Scientist: The target is a putative invertase inhibitor from Telopea speciosissima, possibly a single domain of it, and the design is a 70-residue minibinder.

Target: MELIIENATKIGSRIKELWTDKKYGRDAKHVLQVCDEVYSNAVVDTIQAIDEFKSKDYFVASTLVDSVQTDATTCEDEFEEAGLKSPLTIEDNYFYQLTSIAITITEIVL

Starting binder: PDLARRARELFPEGSPLRTILLEILDRYPGNESVYRAAEFIINRGAQGGKAVYARQAEVVARRALARLER

Predicted complex (target, then binder):
């Protein structure tokens, strides 16, 4: 679970760096803003999922981790919908893999 | 709780998210974990009134319902 927080925070920092890069146009910056928002949500939700694991509410924890996983796909989907090449594909895919592991673990303990 | 009413108020008629939320709440009354998950999904799906969050919430709701059926 901690790895998910670390990666979401790192991606958020990278998004902020990309936001200031002048090579990205208005459309790319709008998508980056969505990506920043969803990864910010991911940190908050992962923290809550940890608390739900501690409380043994594994169903709620699984719901939160599902939301965290959709953040990675949402970022990639927004770039695709805009017709832009995502600068975050490697990071989003790795984050997706981390969340898949967390989802599997949560499902085992249900 | 009033989560079914909130789902009807926050999401348009015919929305897959609303349909899934109402089914979850109807099929699992009195389950506190289900209510807490449904509340999270409702709040996230309505966040900022953005369609991107409604789509996320729909995926999450479908996954939650699938788990409940297993």

What is the site like?

Colleague: It is mostly helical and rich in acidic residues, including Glu37, Asp45, Asp66 and Glu107, with a nonpolar patch around Phe59. The binder faces it with helices 3 and 4. All structures and binding changes here come from a prediction model, not from lab measurements.

Scientist: The first round mutates the binder with Y53N. Tyr53, in helix 4, lies against the target's Glu37 and hydrogen-bonds to it. What happens?

Colleague: The mutation is predicted to impair binding, so the starting design remains the current lead. Asn53 holds no lasting contact, probably because it is too short, and the binder's Arg55 loses its salt bridge to target Glu78.

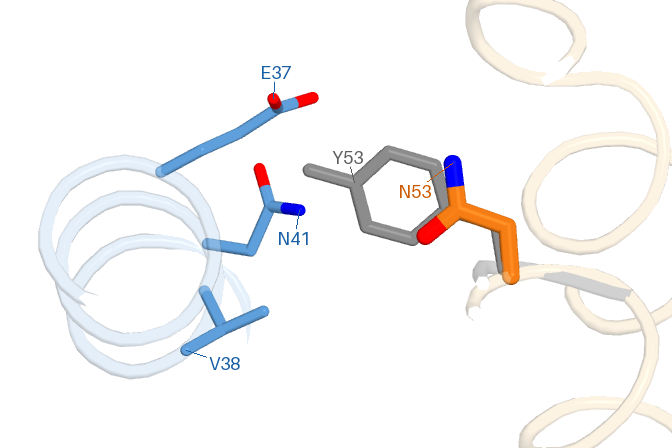
Y53N near target Glu37, Val38 and Asn41, with the old side chain gray, the new one orange and target residues blue. In every panel, a dashed line is a polar contact in that particular model; the discussion ignores those that don't recur across predictions.

Scientist: What about S33A, F40M and R44P in helix 3? Ser33 meets target Asp57 and Phe59. Phe40 rests on target Asp45, Thr63, Leu64 and Ser67, while Arg44 engages Asn41, Asp45 and Ser67.

Colleague: That variant comes out far behind in the prediction, with no reliable placement on the target. Proline may disrupt the helix as well as removing a charge, but the mutations can't be judged separately.

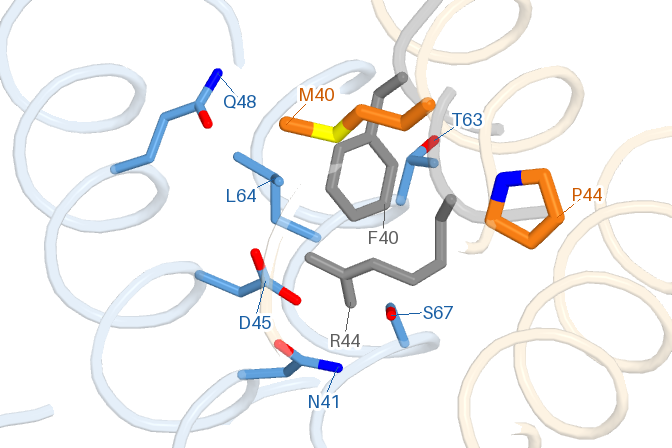
F40M and R44P laid onto the earlier pose, near target Asn41, Asp45, Thr63, Leu64 and Ser67.

Scientist: Next come F40I, K50P and R67K. Besides Phe40's contacts, these involve loop residue Lys50, paired with target Glu37, and helix 4's Arg67, which meets target Ser62, Asp66 and Glu107.

Colleague: The combination underperforms in silico. Ile40 touches only target Leu64, and Pro50 loses the salt bridge. Lys67 keeps its bridge to target Asp66 but loses the one to Glu107. New contacts, including Lys67 against target Phe59 and Leu110, apparently don't compensate.

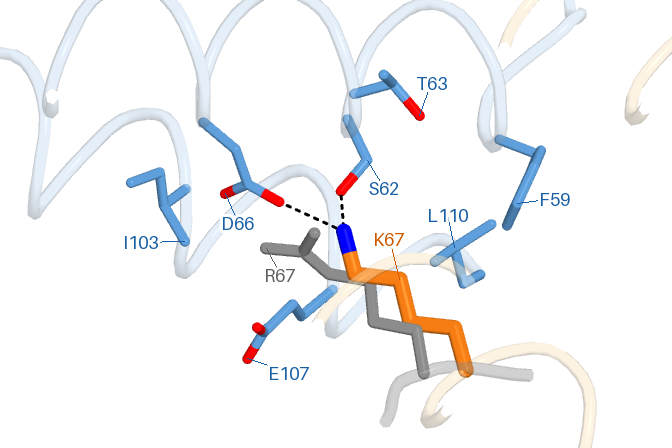
R67K among target Phe59, Ser62, Asp66, Glu107 and Leu110.

Scientist: And P1Q? Pro1, at the binder's N-terminus, has no stable contact with the target.

Colleague: It is predicted to improve binding, and this variant becomes the current lead. Gln1 makes no stable contact either, so the interface offers no explanation.

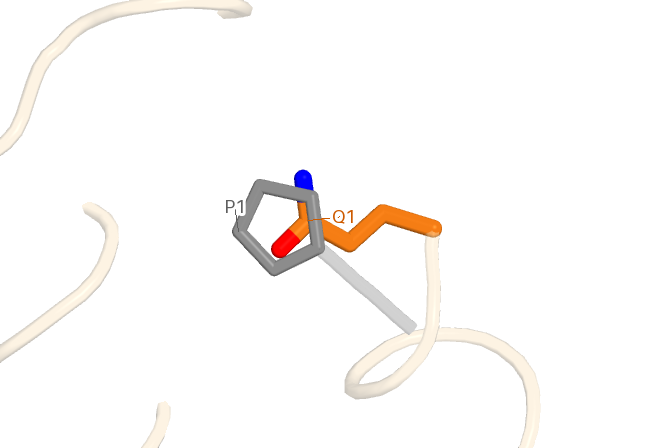
P1Q, with no target residue close enough to draw.

Scientist: How do Q56M and L68Q fare in helix 4? Gln56 hydrogen-bonds to target Thr70, Asp71 and Thr74, and Leu68 leans on target Phe59.

Colleague: They are far inferior by the score. Met56 touches the same residues plus target Val38, but without the hydrogen bonds, and binder Val59 slips off Thr70. Gln68 still meets target Phe59. Putting a nonpolar group among polar partners, and a polar one against a ring, could both be costly.

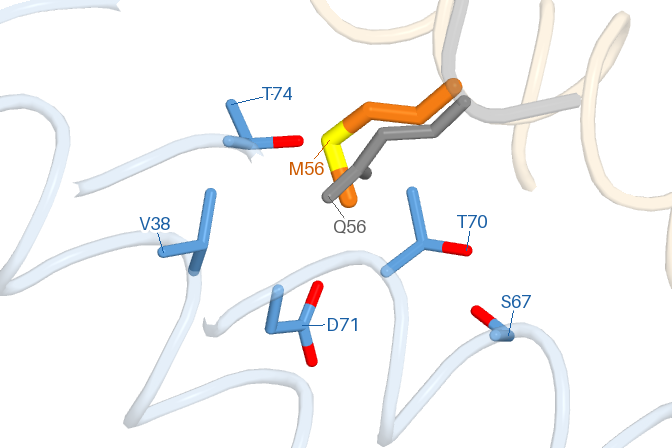
Q56M beside target Val38, Thr70, Asp71 and Thr74.

Scientist: Then Q47K with V60I? The binder's Gln47, in a loop, grazes target Asn41, and its Val60, in helix 4, sits against target Thr63, Asp66 and Ser67.

Colleague: Predicted binding is essentially unchanged, so neither is kept. Lys47 hydrogen-bonds to Asn41, while Ile60 retains Asp66 and Ser67 but leaves Thr63. The effects may be small or may cancel.

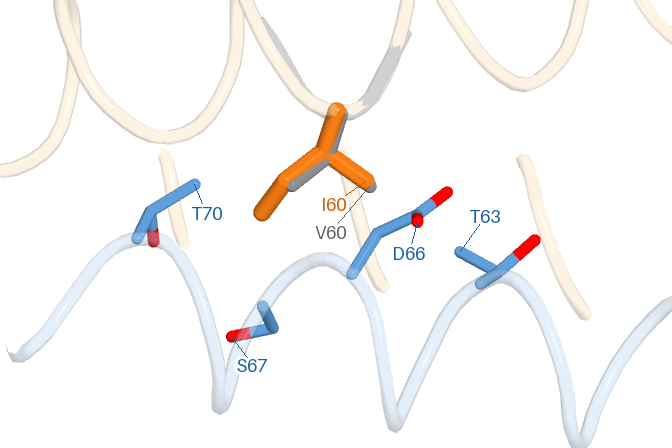
V60I near target Thr63, Asp66, Ser67 and Thr70.

Scientist: Suppose V60I comes with P16A and V34A. Binder Pro16, in helix 2, has no steady contact, and Val34, in helix 3, only brushes target Phe59.

Colleague: This set comes out ahead in the prediction, and all three join the current lead. The alanines add no contacts, and Ile60 sits as in the previous round. Elsewhere, binder Arg36 now touches target Val60, and binder Arg67 reaches target Phe59. Alanine suits helices and might let the binder settle differently, though no single mutation can take the credit.

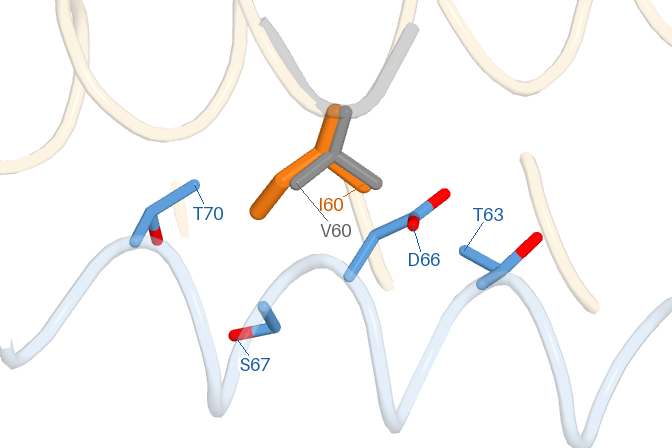
V60I in this combination, near target Thr63, Asp66, Ser67 and Thr70.

Scientist: What of Q47E and L68W? In the current lead, Gln47 hydrogen-bonds to target Asn41, and Leu68 still rests on target Phe59.

Colleague: They are predicted to weaken binding greatly. Glu47 places a negative charge near target Glu37, which probably repels it. Trp68 keeps touching Phe59, but binder Ser33 loses its contact with that ring, so bulk may contribute too.

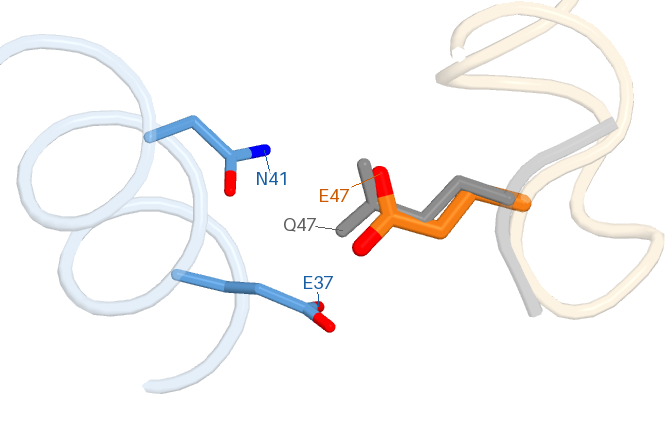
Q47E near target Glu37 and Asn41.

Scientist: Now Y53R and R63H. Tyr53 contacts target Glu37 and Val38. Arg63, also in helix 4, forms a salt bridge with target Asp66 and a hydrogen bond with Gln69.

Colleague: The pair underperforms badly in silico. Arg53 gains a salt bridge to Glu37 but leaves Val38. His63 keeps a hydrogen bond to Asp66 while losing the salt bridge and Gln69. Losing the ring at 53, the charge at 63, or both may outweigh the new pairing.

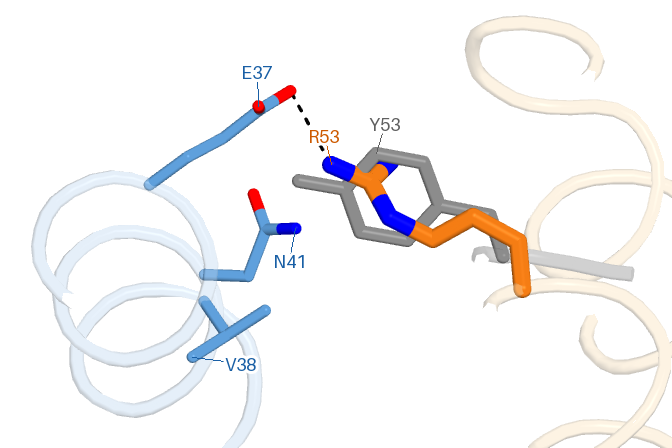
Y53R beside target Glu37, Val38 and Asn41.

Scientist: And Y53F alone, which removes the hydroxyl that bonds to target Glu37?

Colleague: It is level with the current lead by the score and isn't adopted. Phe53 still lies against Glu37, without the hydrogen bond or the Val38 contact. Taken with the asparagine and arginine variants, this suggests the ring matters more than the hydroxyl.

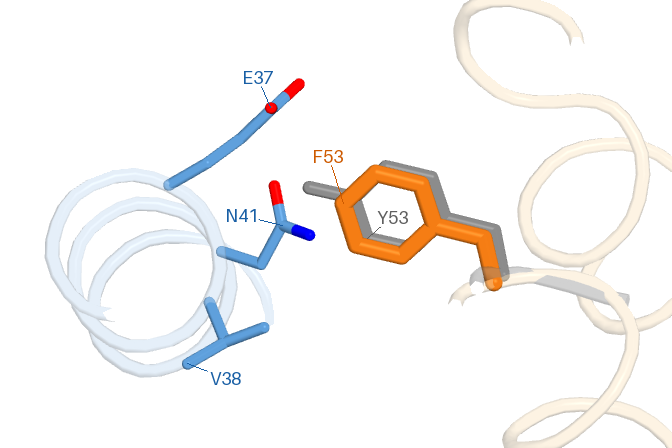
Y53F beside target Glu37, Val38 and Asn41.

Scientist: What does the reversion I60V do? Binder Ile60 touches target Asp66 and Ser67.

Colleague: The prediction hardly moves, and isoleucine stays. Binder Val60 regains target Thr63, so either branched side chain seems to fit. That points to P16A, V34A or both as the likelier source of the earlier gain.

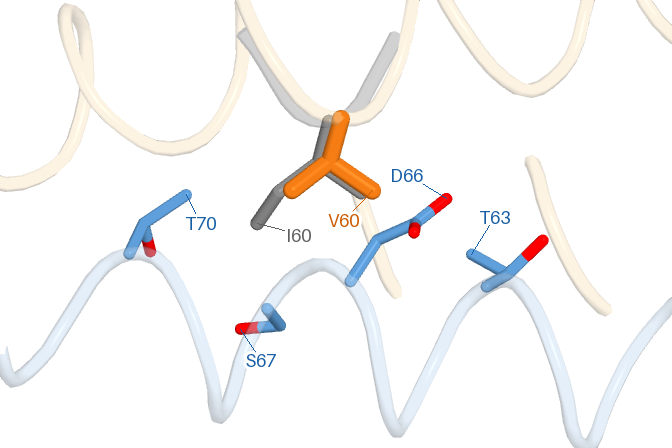
I60V near target Thr63, Asp66, Ser67 and Thr70.

Scientist: Take R44Q, Y53F and R55F together. Arg44 bridges to target Asp45 and meets Asn41 and Ser67, Tyr53 contacts Glu37 and Val38, and helix 4's Arg55 pairs with Glu78.

Colleague: These are predicted to impair binding severely. Gln44 only skims its former partners, Phe55 has no lasting contact, and Phe53 stays against Glu37. Since Y53F alone is neutral, losing one or both arginines on this acidic surface is the likely cause.

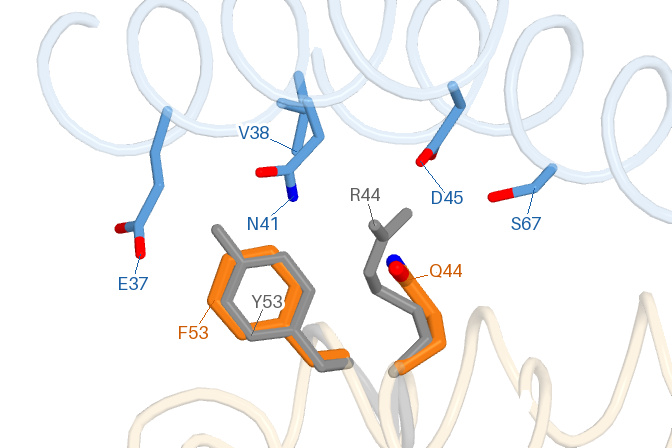
Y53F and R44Q near target Glu37, Val38, Asn41, Asp45 and Ser67.

Scientist: How about A38V? Binder Ala38, in helix 3, makes no steady contact with the target.

Colleague: It performs about equally in silico and isn't carried forward. The valine doesn't engage the target either, which probably explains the indifference.

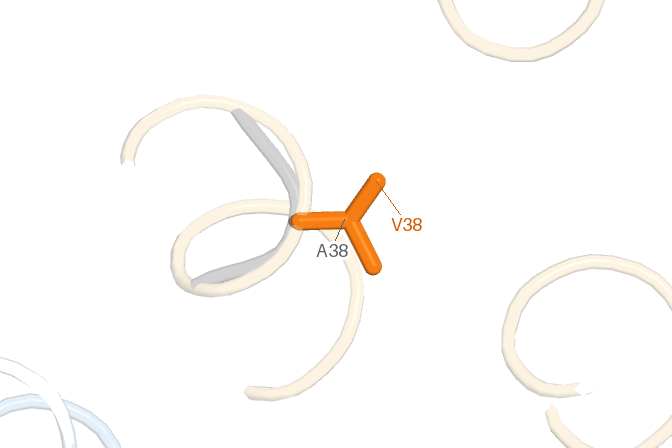
A38V, with no target residue within drawing range.

Scientist: And R44W by itself, replacing the arginine that engages target Asn41, Asp45 and Ser67?

Colleague: It comes out far behind in the prediction. Trp44 rests on Asn41, but the Asp45 salt bridge and Ser67 hydrogen bond are gone. This round isolates the position. With the proline and glutamine variants, it suggests that a long, positive side chain is needed here and that bulk is no substitute.

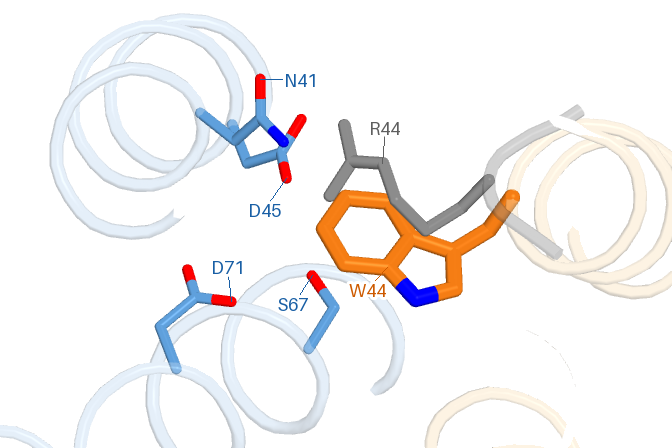
R44W near target Asn41, Asp45, Ser67 and Asp71.

Scientist: What about R55K and A64W in helix 4? Arg55 pairs with target Glu78, and binder Ala64 lightly touches target Phe59 and Thr63.

Colleague: The variant is much inferior by the score. Lys55 pairs with target Glu81 instead, and Trp64 presses on Phe59. Binder Arg67 loses its Phe59 contact and its hydrogen bond to target Ser62, while binder Gln47 releases Asn41. Tryptophan may crowd the patch, though the lysine could share the blame.

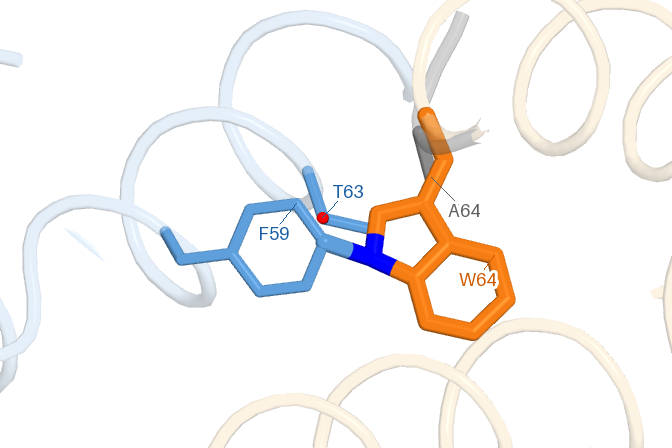
A64W beside target Phe59 and Thr63.

Scientist: And R5A with V59F? The binder's Arg5, in helix 1, has no stable contact, and its Val59, in helix 4, touches target Thr70.

Colleague: Together they are predicted to strengthen binding, and both enter the current lead. Ala5 stays off the target, and the new phenylalanine lies against Thr70. Binder Arg63 gains a salt bridge to target Glu107 while losing its bond to Gln69. The larger ring may cover Thr70 better and shift its neighbors, but its effect isn't separated from that of R5A.

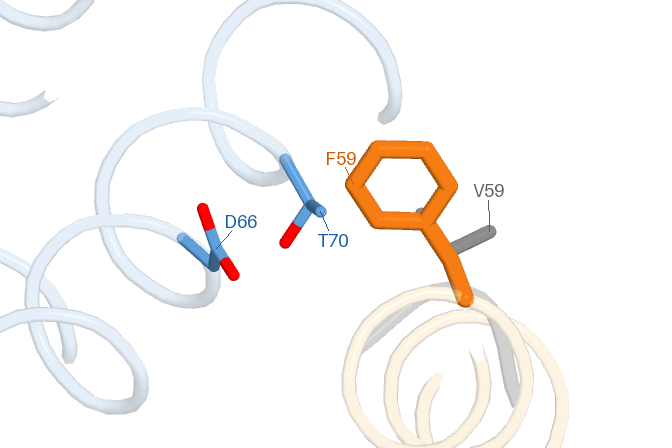
V59F near target Asp66 and Thr70.

Scientist: Which design is best overall, then?

Colleague: That one, carrying P1Q, R5A, P16A, V34A, V59F and V60I. It is far superior to the start by the score, and its interface is confidently predicted.

Final binder: QDLAARARELFPEGSALRTILLEILDRYPGNESAYRAAEFIINRGAQGGKAVYARQAEFIARRALARLER

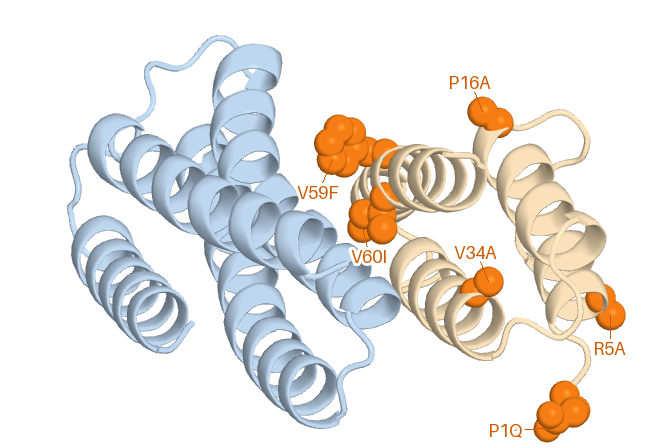
The final complex, with the target pale blue, the binder pale orange and side chains that differ from the start as orange spheres.

Scientist: So what does this target want from a binder?

Colleague: The predictions favor long, positive side chains facing its acidic residues. The clearest case is binder Arg44 against target Asp45. The modelled interface also pairs binder Arg36 with target Glu52 and Asp57, Lys50 with Glu37, and Arg63 and Arg67 with Asp66 and Glu107.

They favor an aromatic ring at binder position 53, against target Glu37, and accept valine or isoleucine at 60. Evidence from combined mutations supports the binder's Phe40 over target Thr63 and Leu64, its Gln56 bonding to target Thr70, Asp71 and Thr74, and its Phe59 on target Thr70.

Around the target's Phe59, they lean toward modest nonpolar side chains, such as binder Ala64 and Leu68. The things to avoid appear to be tryptophan there, a negative charge near target Glu37, proline within helix 3, and uncharged replacements for the interface arginines, above all Arg44.